# Editing a nanobody against a DUF669 domain-containing protein

Target, a DUF669 domain-containing protein: MATIWEKFDKAIDTKALKEDVLAAQENKQEYRDVPKGHYEVKIEKLELVESKTSKPMVACWMKILSGEYKGQLIFYNQVIHVGFGIHKATEFLRSLDSGIEVTFDNYKQFYELLLNILEVIENKFEYEVDYGEDKKGYGTYVIKEVFEV

Starting nanobody, numbered sequentially along the chain: QVQLVESGGGLVQAGDSLRVSCAGSGFDDSINALGWFRQAPGKEREFVASIYRDGFIDYADSVRGRFTISRDNAESMMYLQMNSLKPEDTAVYYCAAGSASGNGENEEDYLDYWGQGTQVTVSS

Modelled complex:
């Protein structure tokens, strides 16, 4: 047990890593809450995960590419254990313009679908997203434009 | 603001069919989904069926294959055709409409406007 950590210390230059960690801490950017508005983003993460309430959930990380909030993330999270949530998620995925047919057959199929979509779009498209709020206080994430890079 | 009025409820025998209707005051672009819910005595209101503006339809497992939801956009009407009725289908049936926005735990969290309900009673 104790030997696995000793093996890592031998195999990895921990002094150099410590110096890199300290430099990153000194350069840590102060994060601010991202206000509602229009942003140019790229998608860094698109996957099916388990929510804190143990529900299947689509998680999408949208990285802001320009302006005051450059480098910060907008988080899309949509539970898909009821038909309304599934429909919302499939409409969002269709808006990403991947060229892949978006269907929901079962959760295993959907998990693989999200991975395939991300593979196609992550180095091909950037987006203008309208990051807003609905009447019930939930975030809204409307893809307004798709840009090929 | 949208107003919804149900009609067509009544007393029927098990195995019978019944069609309930929902008249809306008008559905603007903010209304993306319509739905039917029901509440039996002493129970919480439960989802029955939904139909989206784009034609997507969903049913609760307990009614799938027996009930059919439909809409008439020109007349601002929604219908629920209930076939092979069972005593367990006895409830007040509510129509609902909304943007289908949100991230709620339950189907009714996605609807915004509700009718007053129509009683359906299925005797054995």
């Amino acid at each position: 047990m104790a030997t696995i950590w000793e093996k890592f210390d031998k195999a990895i230059d921990t002094k150099a890593l410590k110096e890199d960690v300290l430099a990153a801490q000194e350069n840590k950017q102060e994060y601010r809450d991202v206000p509602k508005g229009h942003y140019e983003v790229k998608i860094e993460k698109l996957e099916l995960v388990e929510s804190k309430t143990s529900k299947p959930m689509v998680a999408c990380w949208m990285k802001i590419l320009s302006g005051e909030y450059k480098g910060q993330l907008i988080f899309y999270n949509q539970v898909i254990h009821v038909g309304f949530g599934i429909h919302k998620a499939t409409e969002f995925l269709r808006s990403l313009d991947s060229g892949i047919e978006v269907t929901f057959d079962n959760y295993k199929q959907f998990y693989e679908l999200l991975l395939n979509i991300l593979e196609v779009i992550e180095n091909k498209f950037e987006y203008e997203v309208d990051y807003g709020e609905d009447k019930k206080g939930y975030g809204t994430y409307v893809i307004k434009e798709v840009f090929e890079v | 603001q949208v107003q919804l009025v149900e009609s067509g409820g009544g007393l029927v025998q098990a195995g019978d069919s019944l069609r309930v209707s929902c008249a809306g005051s008008g559905f603007d672009d903010s209304i993306n989904a319509l739905g039917w819910f029901r509440q039996a005595p002493g129970k919480e209101r439960e989802f029955v069926a939904s139909i989206y503006r784009d034609g997507f339809i969903d049913y609760a497992d307990s009614v799938r294959g027996r009930f059919t939801i439909s809409r008439d956009n020109a007349e601002s009407m929604m219908y629920l055709q209930m076939n092979s009725l069972k005593p367990e289908d006895t409830a007040v049936y509510y129509c609902a409409a909304g943007s289908a926005s949100g991230n709620g735990e339950n189907e009714e969290d996605y609807l915004d406007y509700w009718g007053q309900g129509t009683q359906v009673t299925v005797s054995s």

All structures and binding changes here come from a model's predictions, not from measurements.

Mutant 1. The edit is N to S at position 103, in CDR3. The asparagine hydrogen-bonds to target Q78 and the backbone of N77 and V79, and rests against Q78 and Y138. Our model suggests that this edit has little effect on recognition of the target, so the parent sequence stays. Serine only grazes those residues, but new backbone hydrogen bonds from binder S101 and L111 to target K88 and K136 may compensate.

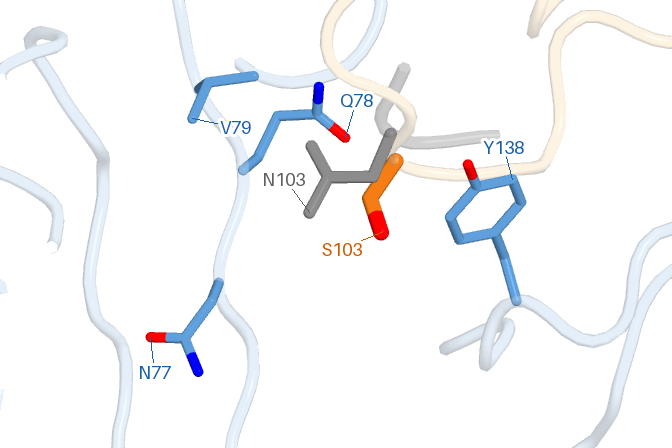
N to S at position 103, with the old side chain gray, the new one orange, and target N77, Q78, V79 and Y138 blue. Throughout, dashed lines are the polar contacts of just the one model drawn; some don't hold up in repeat predictions, and the text doesn't count them.

Mutant 2. The edit is S to T at position 101, where the CDR3 serine touches and hydrogen-bonds to target D134. The predicted hold is neither tighter nor looser, and the serine stays. Threonine keeps both interactions, probably because it also carries a hydroxyl group.

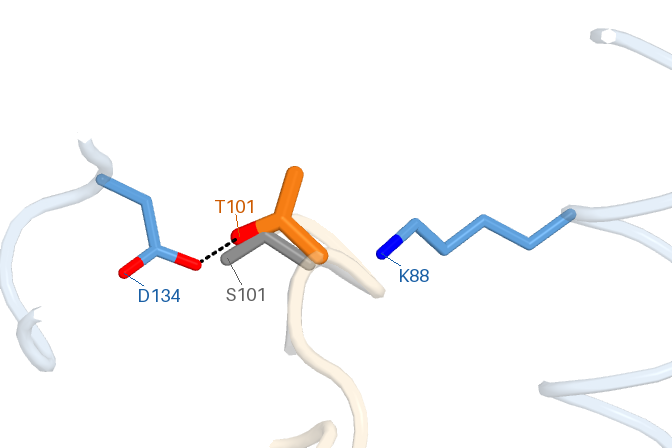
S to T at position 101, with target K88 and D134.

Mutant 3. Next is S to D at position 99, a CDR3 residue with no lasting target contact. For this binder, the edit is predicted to help binding, and it joins the parent sequence. Aspartate forms a salt bridge with target K135, while binder A33 gains contact with target F84, and the backbones of binder A100 and S101 bond to target K88 and K136. A negative charge plausibly suits this lysine-rich patch.

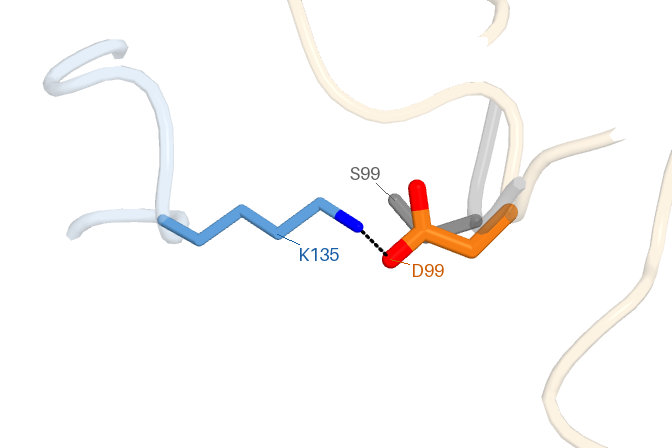
S to D at position 99, with target K135.

Mutant 4. In CDR2, Y to M at position 52 replaces a ring lying against target F84 and H87. When it comes to this edit, modelled binding gets better, and it is carried forward. Methionine touches the same pair, and binder D54 now leans on target H87, though binder E105 loses contact with target H81. A flexible, nonpolar chain may fit the two target rings more comfortably.

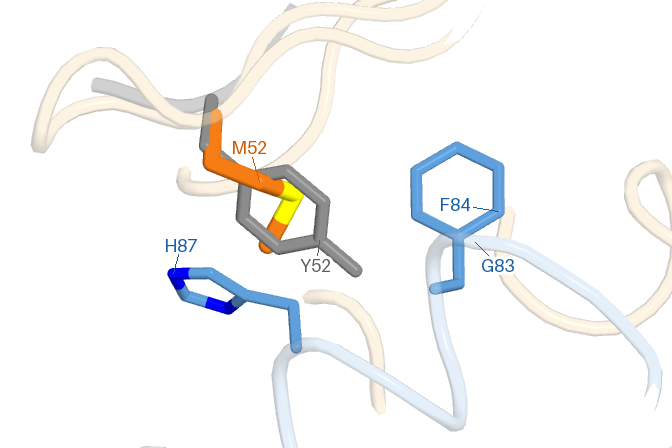
Y to M at position 52, with target G83, F84 and H87.

Mutant 5. The edit is L to F at position 111, where the CDR3 leucine sits against target F84. Should it be adopted, the target is expected to be held far more weakly, so leucine stays. Phenylalanine still reaches F84, but binder D54, D58 and E107 lose their packing against target H87, G83 and F84, respectively. The larger ring may crowd this cluster.

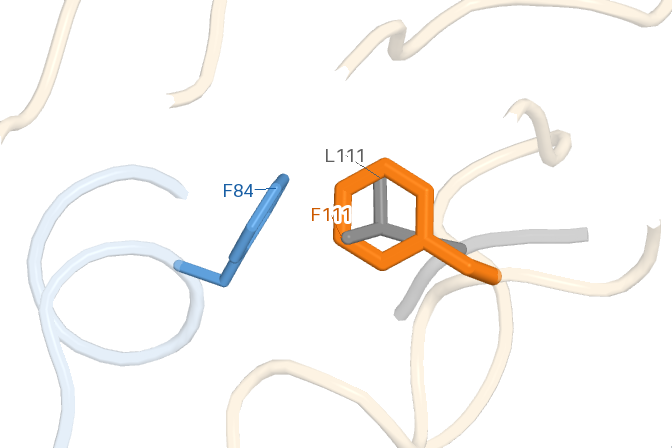
L to F at position 111, with target F84.

Mutant 6. With D to I at position 109, the edit falls on a CDR3 residue whose backbone hydrogen-bonds to target K136. The computed call is far worse, and the parent sequence stands. The model cannot place this mutant reliably, so its contacts offer no explanation. Trading a negative charge for a greasy, branched side chain near a lysine is one possible cause.

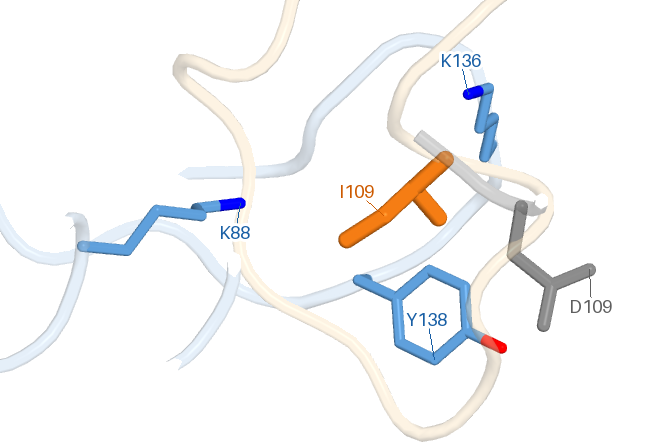
D to I at position 109, with the mutant laid onto the parent's pose beside target K88, K136 and Y138.

Mutant 7. The edit is E to F at position 107, where the CDR3 glutamate lies along target V82 and F84. Our model suggests that this greatly hinders recognition, and the edit is dropped. Phenylalanine keeps only the F84 contact and the binder shifts, with its A33 and S50 leaving target F84 and its M52 leaving target H87. The extra bulk seems to disturb the surrounding fit.

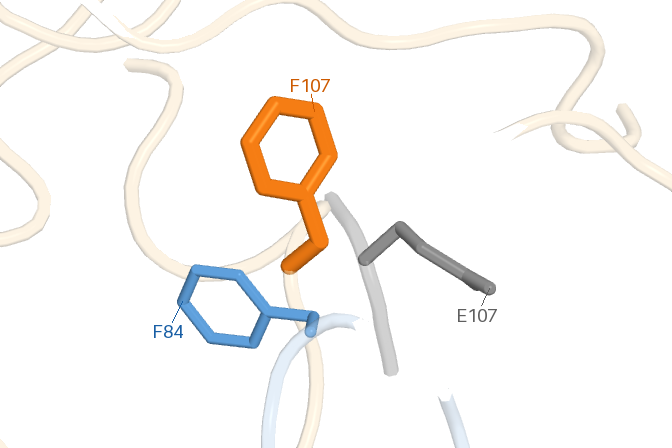
E to F at position 107, with the old binder laid onto the new pose beside target F84.

Mutant 8. In CDR1, L to G at position 34 removes the side chain of a residue that only brushes target F84. The predicted hold is about the same, so leucine remains. Glycine is just as peripheral, which suggests that this side chain adds little to the interface.

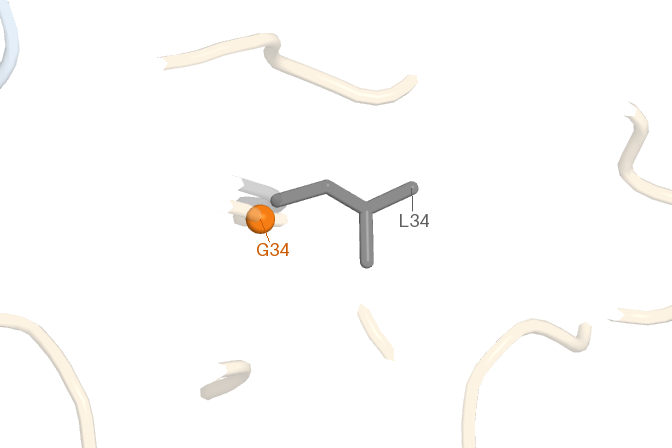
L to G at position 34, with no target residue near enough to draw.

Mutant 9. The same leucine, at the fringe of target F84, is edited again: L to M at position 34. For this binder, the edit is predicted to be binding-neutral, and it is not kept. Methionine makes no consistent target contact, so this position probably lies too far away to matter much.

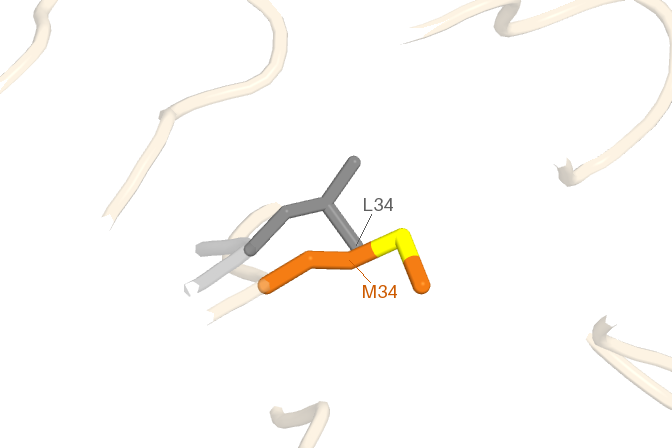
L to M at position 34, with no target residue in drawing range.

Mutant 10. The edit is Y to E at position 110, where the CDR3 tyrosine presses against target F84 and K88. Here modelled binding gets worse, and tyrosine stays. Glutamate touches both residues and binder N103 gains contacts, but the salt bridge from binder D99 to target K135 disappears, along with some CDR2 packing. A charged group is probably a poorer neighbor for F84 than an aromatic ring.

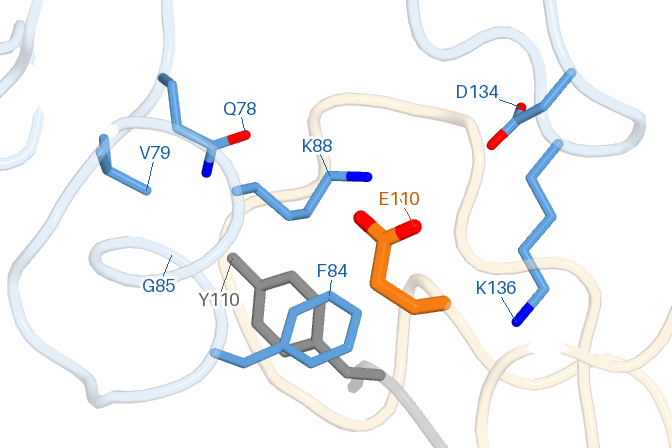
Y to E at position 110, with target residues including F84, G85 and K88.

Mutant 11. Next, E to R at position 107 reverses the charge of the side chain resting on target V82 and F84. If it is adopted, the target is expected to be held more weakly, so the parent sequence is unchanged. Arginine keeps both contacts, so packing does not explain the drop. Since phenylalanine also fares badly here, the negative charge may matter on a target face bearing several lysines.

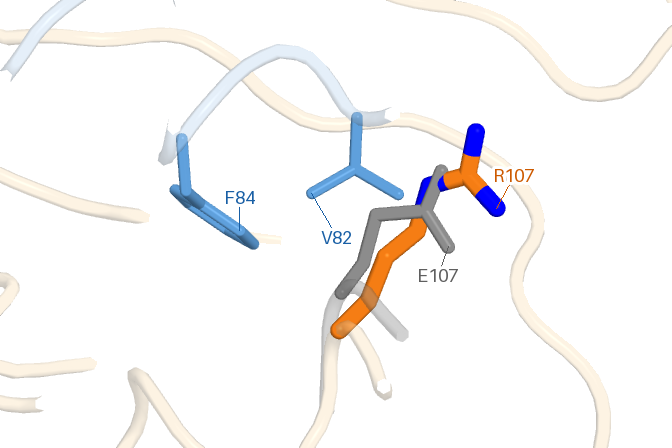
E to R at position 107, with target V82 and F84.

Mutant 12. The edit is G to E at position 102, where the CDR3 backbone hydrogen-bonds to target K88 and D134. The prediction comes out far worse, and glycine stays. Glutamate touches target K136 and Y138 and forms a salt bridge with K136, but both original bonds vanish. Glycine's small size and flexibility likely let the loop approach closely, a benefit the salt bridge does not replace.

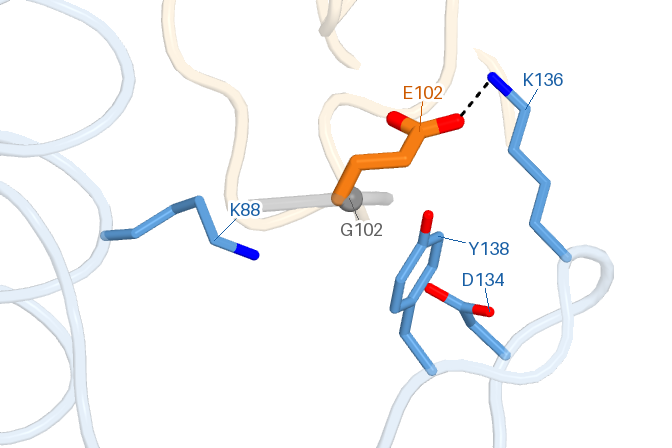
G to E at position 102, with target K88, D134, K136 and Y138.

Mutant 13. The edit is E to H at position 105, where the CDR3 glutamate hydrogen-bonds to target T53 and touches K55. Our model suggests that this enhances recognition, and it enters the parent sequence. Histidine settles against target V79, while binder N103 gains contact with target Y76 and a backbone-to-backbone hydrogen bond with G139. The backbone of binder S101 switches from target K136 to K88. This reseating of the loop apparently outweighs the loss of binder D99's salt bridge.

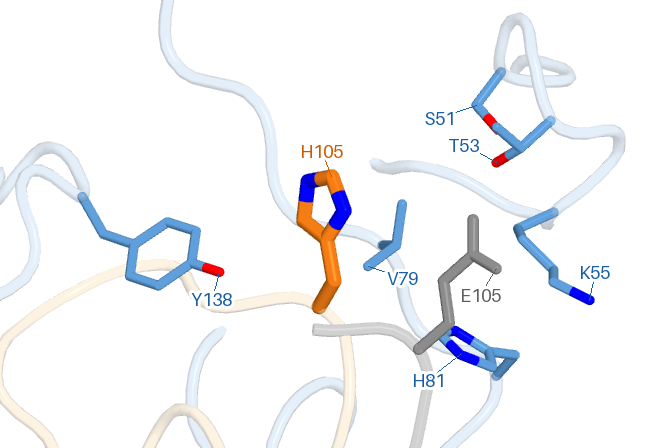
E to H at position 105, with target residues including T53, K55, V79 and H81.

Mutant 14. The edit is N to V at position 103. The asparagine now nestles against target Y76, Q78 and Y141 and bonds to the backbones of N77 and G139. The predicted hold is much looser, so asparagine stays. Valine keeps all of these except the N77 bond, which its side chain cannot make. Serine was tolerated in an earlier parent, so the trouble may be a branched, nonpolar group beside polar backbone, beyond the missing bond itself.

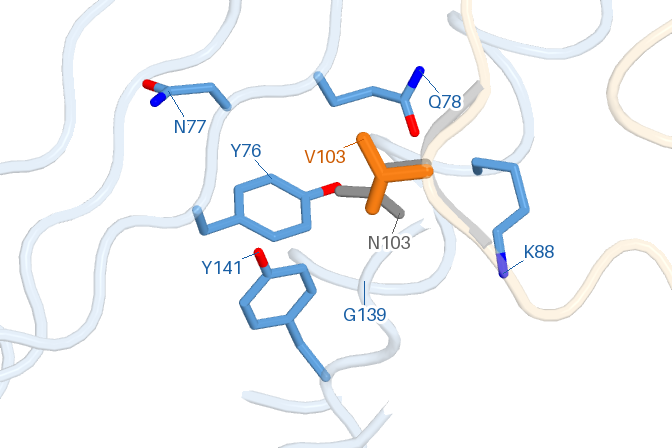
N to V at position 103, with target residues including Y76, N77, Q78, G139 and Y141.

Mutant 15. In CDR2, F to G at position 56 removes a ring that covers target G83 and H87. For this binder, the edit is predicted to hinder binding, and it is left out. Glycine makes no stable contact, and the lost nonpolar surface is the likely cost.

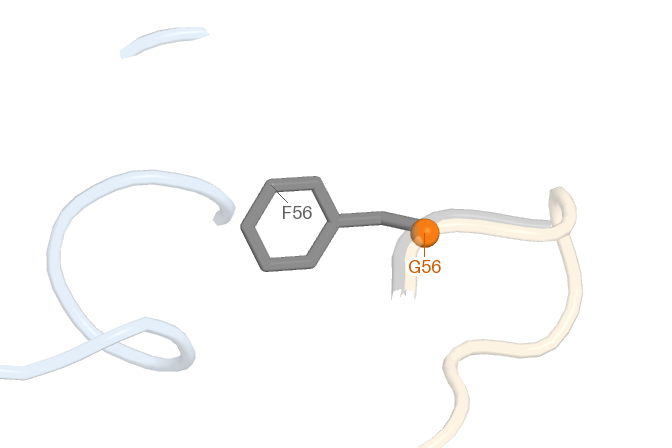
F to G at position 56, with the old binder laid onto the new pose and no target residue close enough to show.

Mutant 16. The edit is H to T at position 105, where histidine rests on target V79. Should it be adopted, the expected hold is weaker, so histidine stays. Threonine touches target K55 instead. Binder D99 regains its salt bridge, but binder N103 loses its links to target Y76 and G139. This supports the idea that histidine helps by seating the loop.

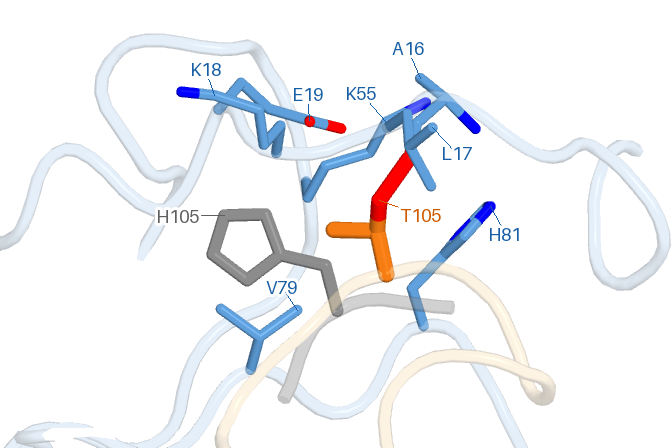
H to T at position 105, with the old binder laid onto the new pose and target residues including K55, V79 and H81.

The best design carries S to D at position 99, Y to M at position 52 and E to H at position 105. It is predicted to bind far better than the start, and its interface is modelled with confidence.

Final sequence: QVQLVESGGGLVQAGDSLRVSCAGSGFDDSINALGWFRQAPGKEREFVASIMRDGFIDYADSVRGRFTISRDNAESMMYLQMNSLKPEDTAVYYCAAGDASGNGHNEEDYLDYWGQGTQVTVSS

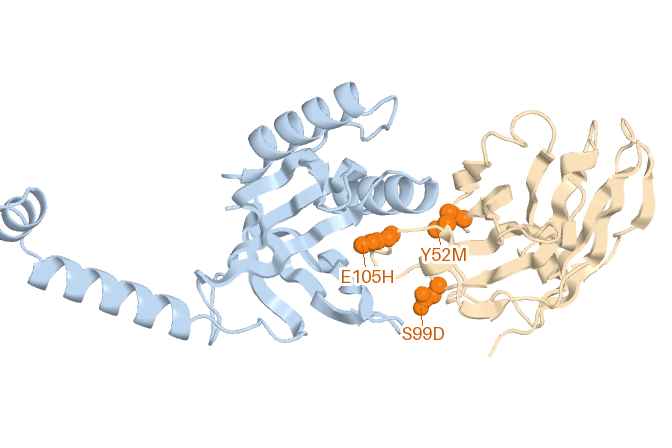
The final complex, with the target pale blue, the binder pale orange and the side chains that differ from the start as orange spheres.

So what does this target want? The predictions favor a snug, uncrowded fit around its helical residues F84 and H87. Binder A33, S50, M52, E107 and Y110 surround F84, while binder M52, D54 and F56 meet H87. The preferred side chains are flexible methionine at 52, aromatic rings at 56 and 110, glutamate at 107 and leucine at 111.

Along the target's strands and nearby lysines, the predictions favor a CDR3 that lies close and makes backbone hydrogen bonds. That means serine or threonine at binder position 101, glycine at 102, a small polar residue at 103, and histidine at 105 against target V79. Aspartate is favored at 109, where it ends up bonding to target Y138, and at 99, although that residue's salt bridge is absent from the final model.

Binder position 34 makes little predicted difference. The edits to avoid, going by the largest predicted losses, are phenylalanine at 107 or 111, branched nonpolar residues at 103 or 109, and a long charged side chain in place of G102.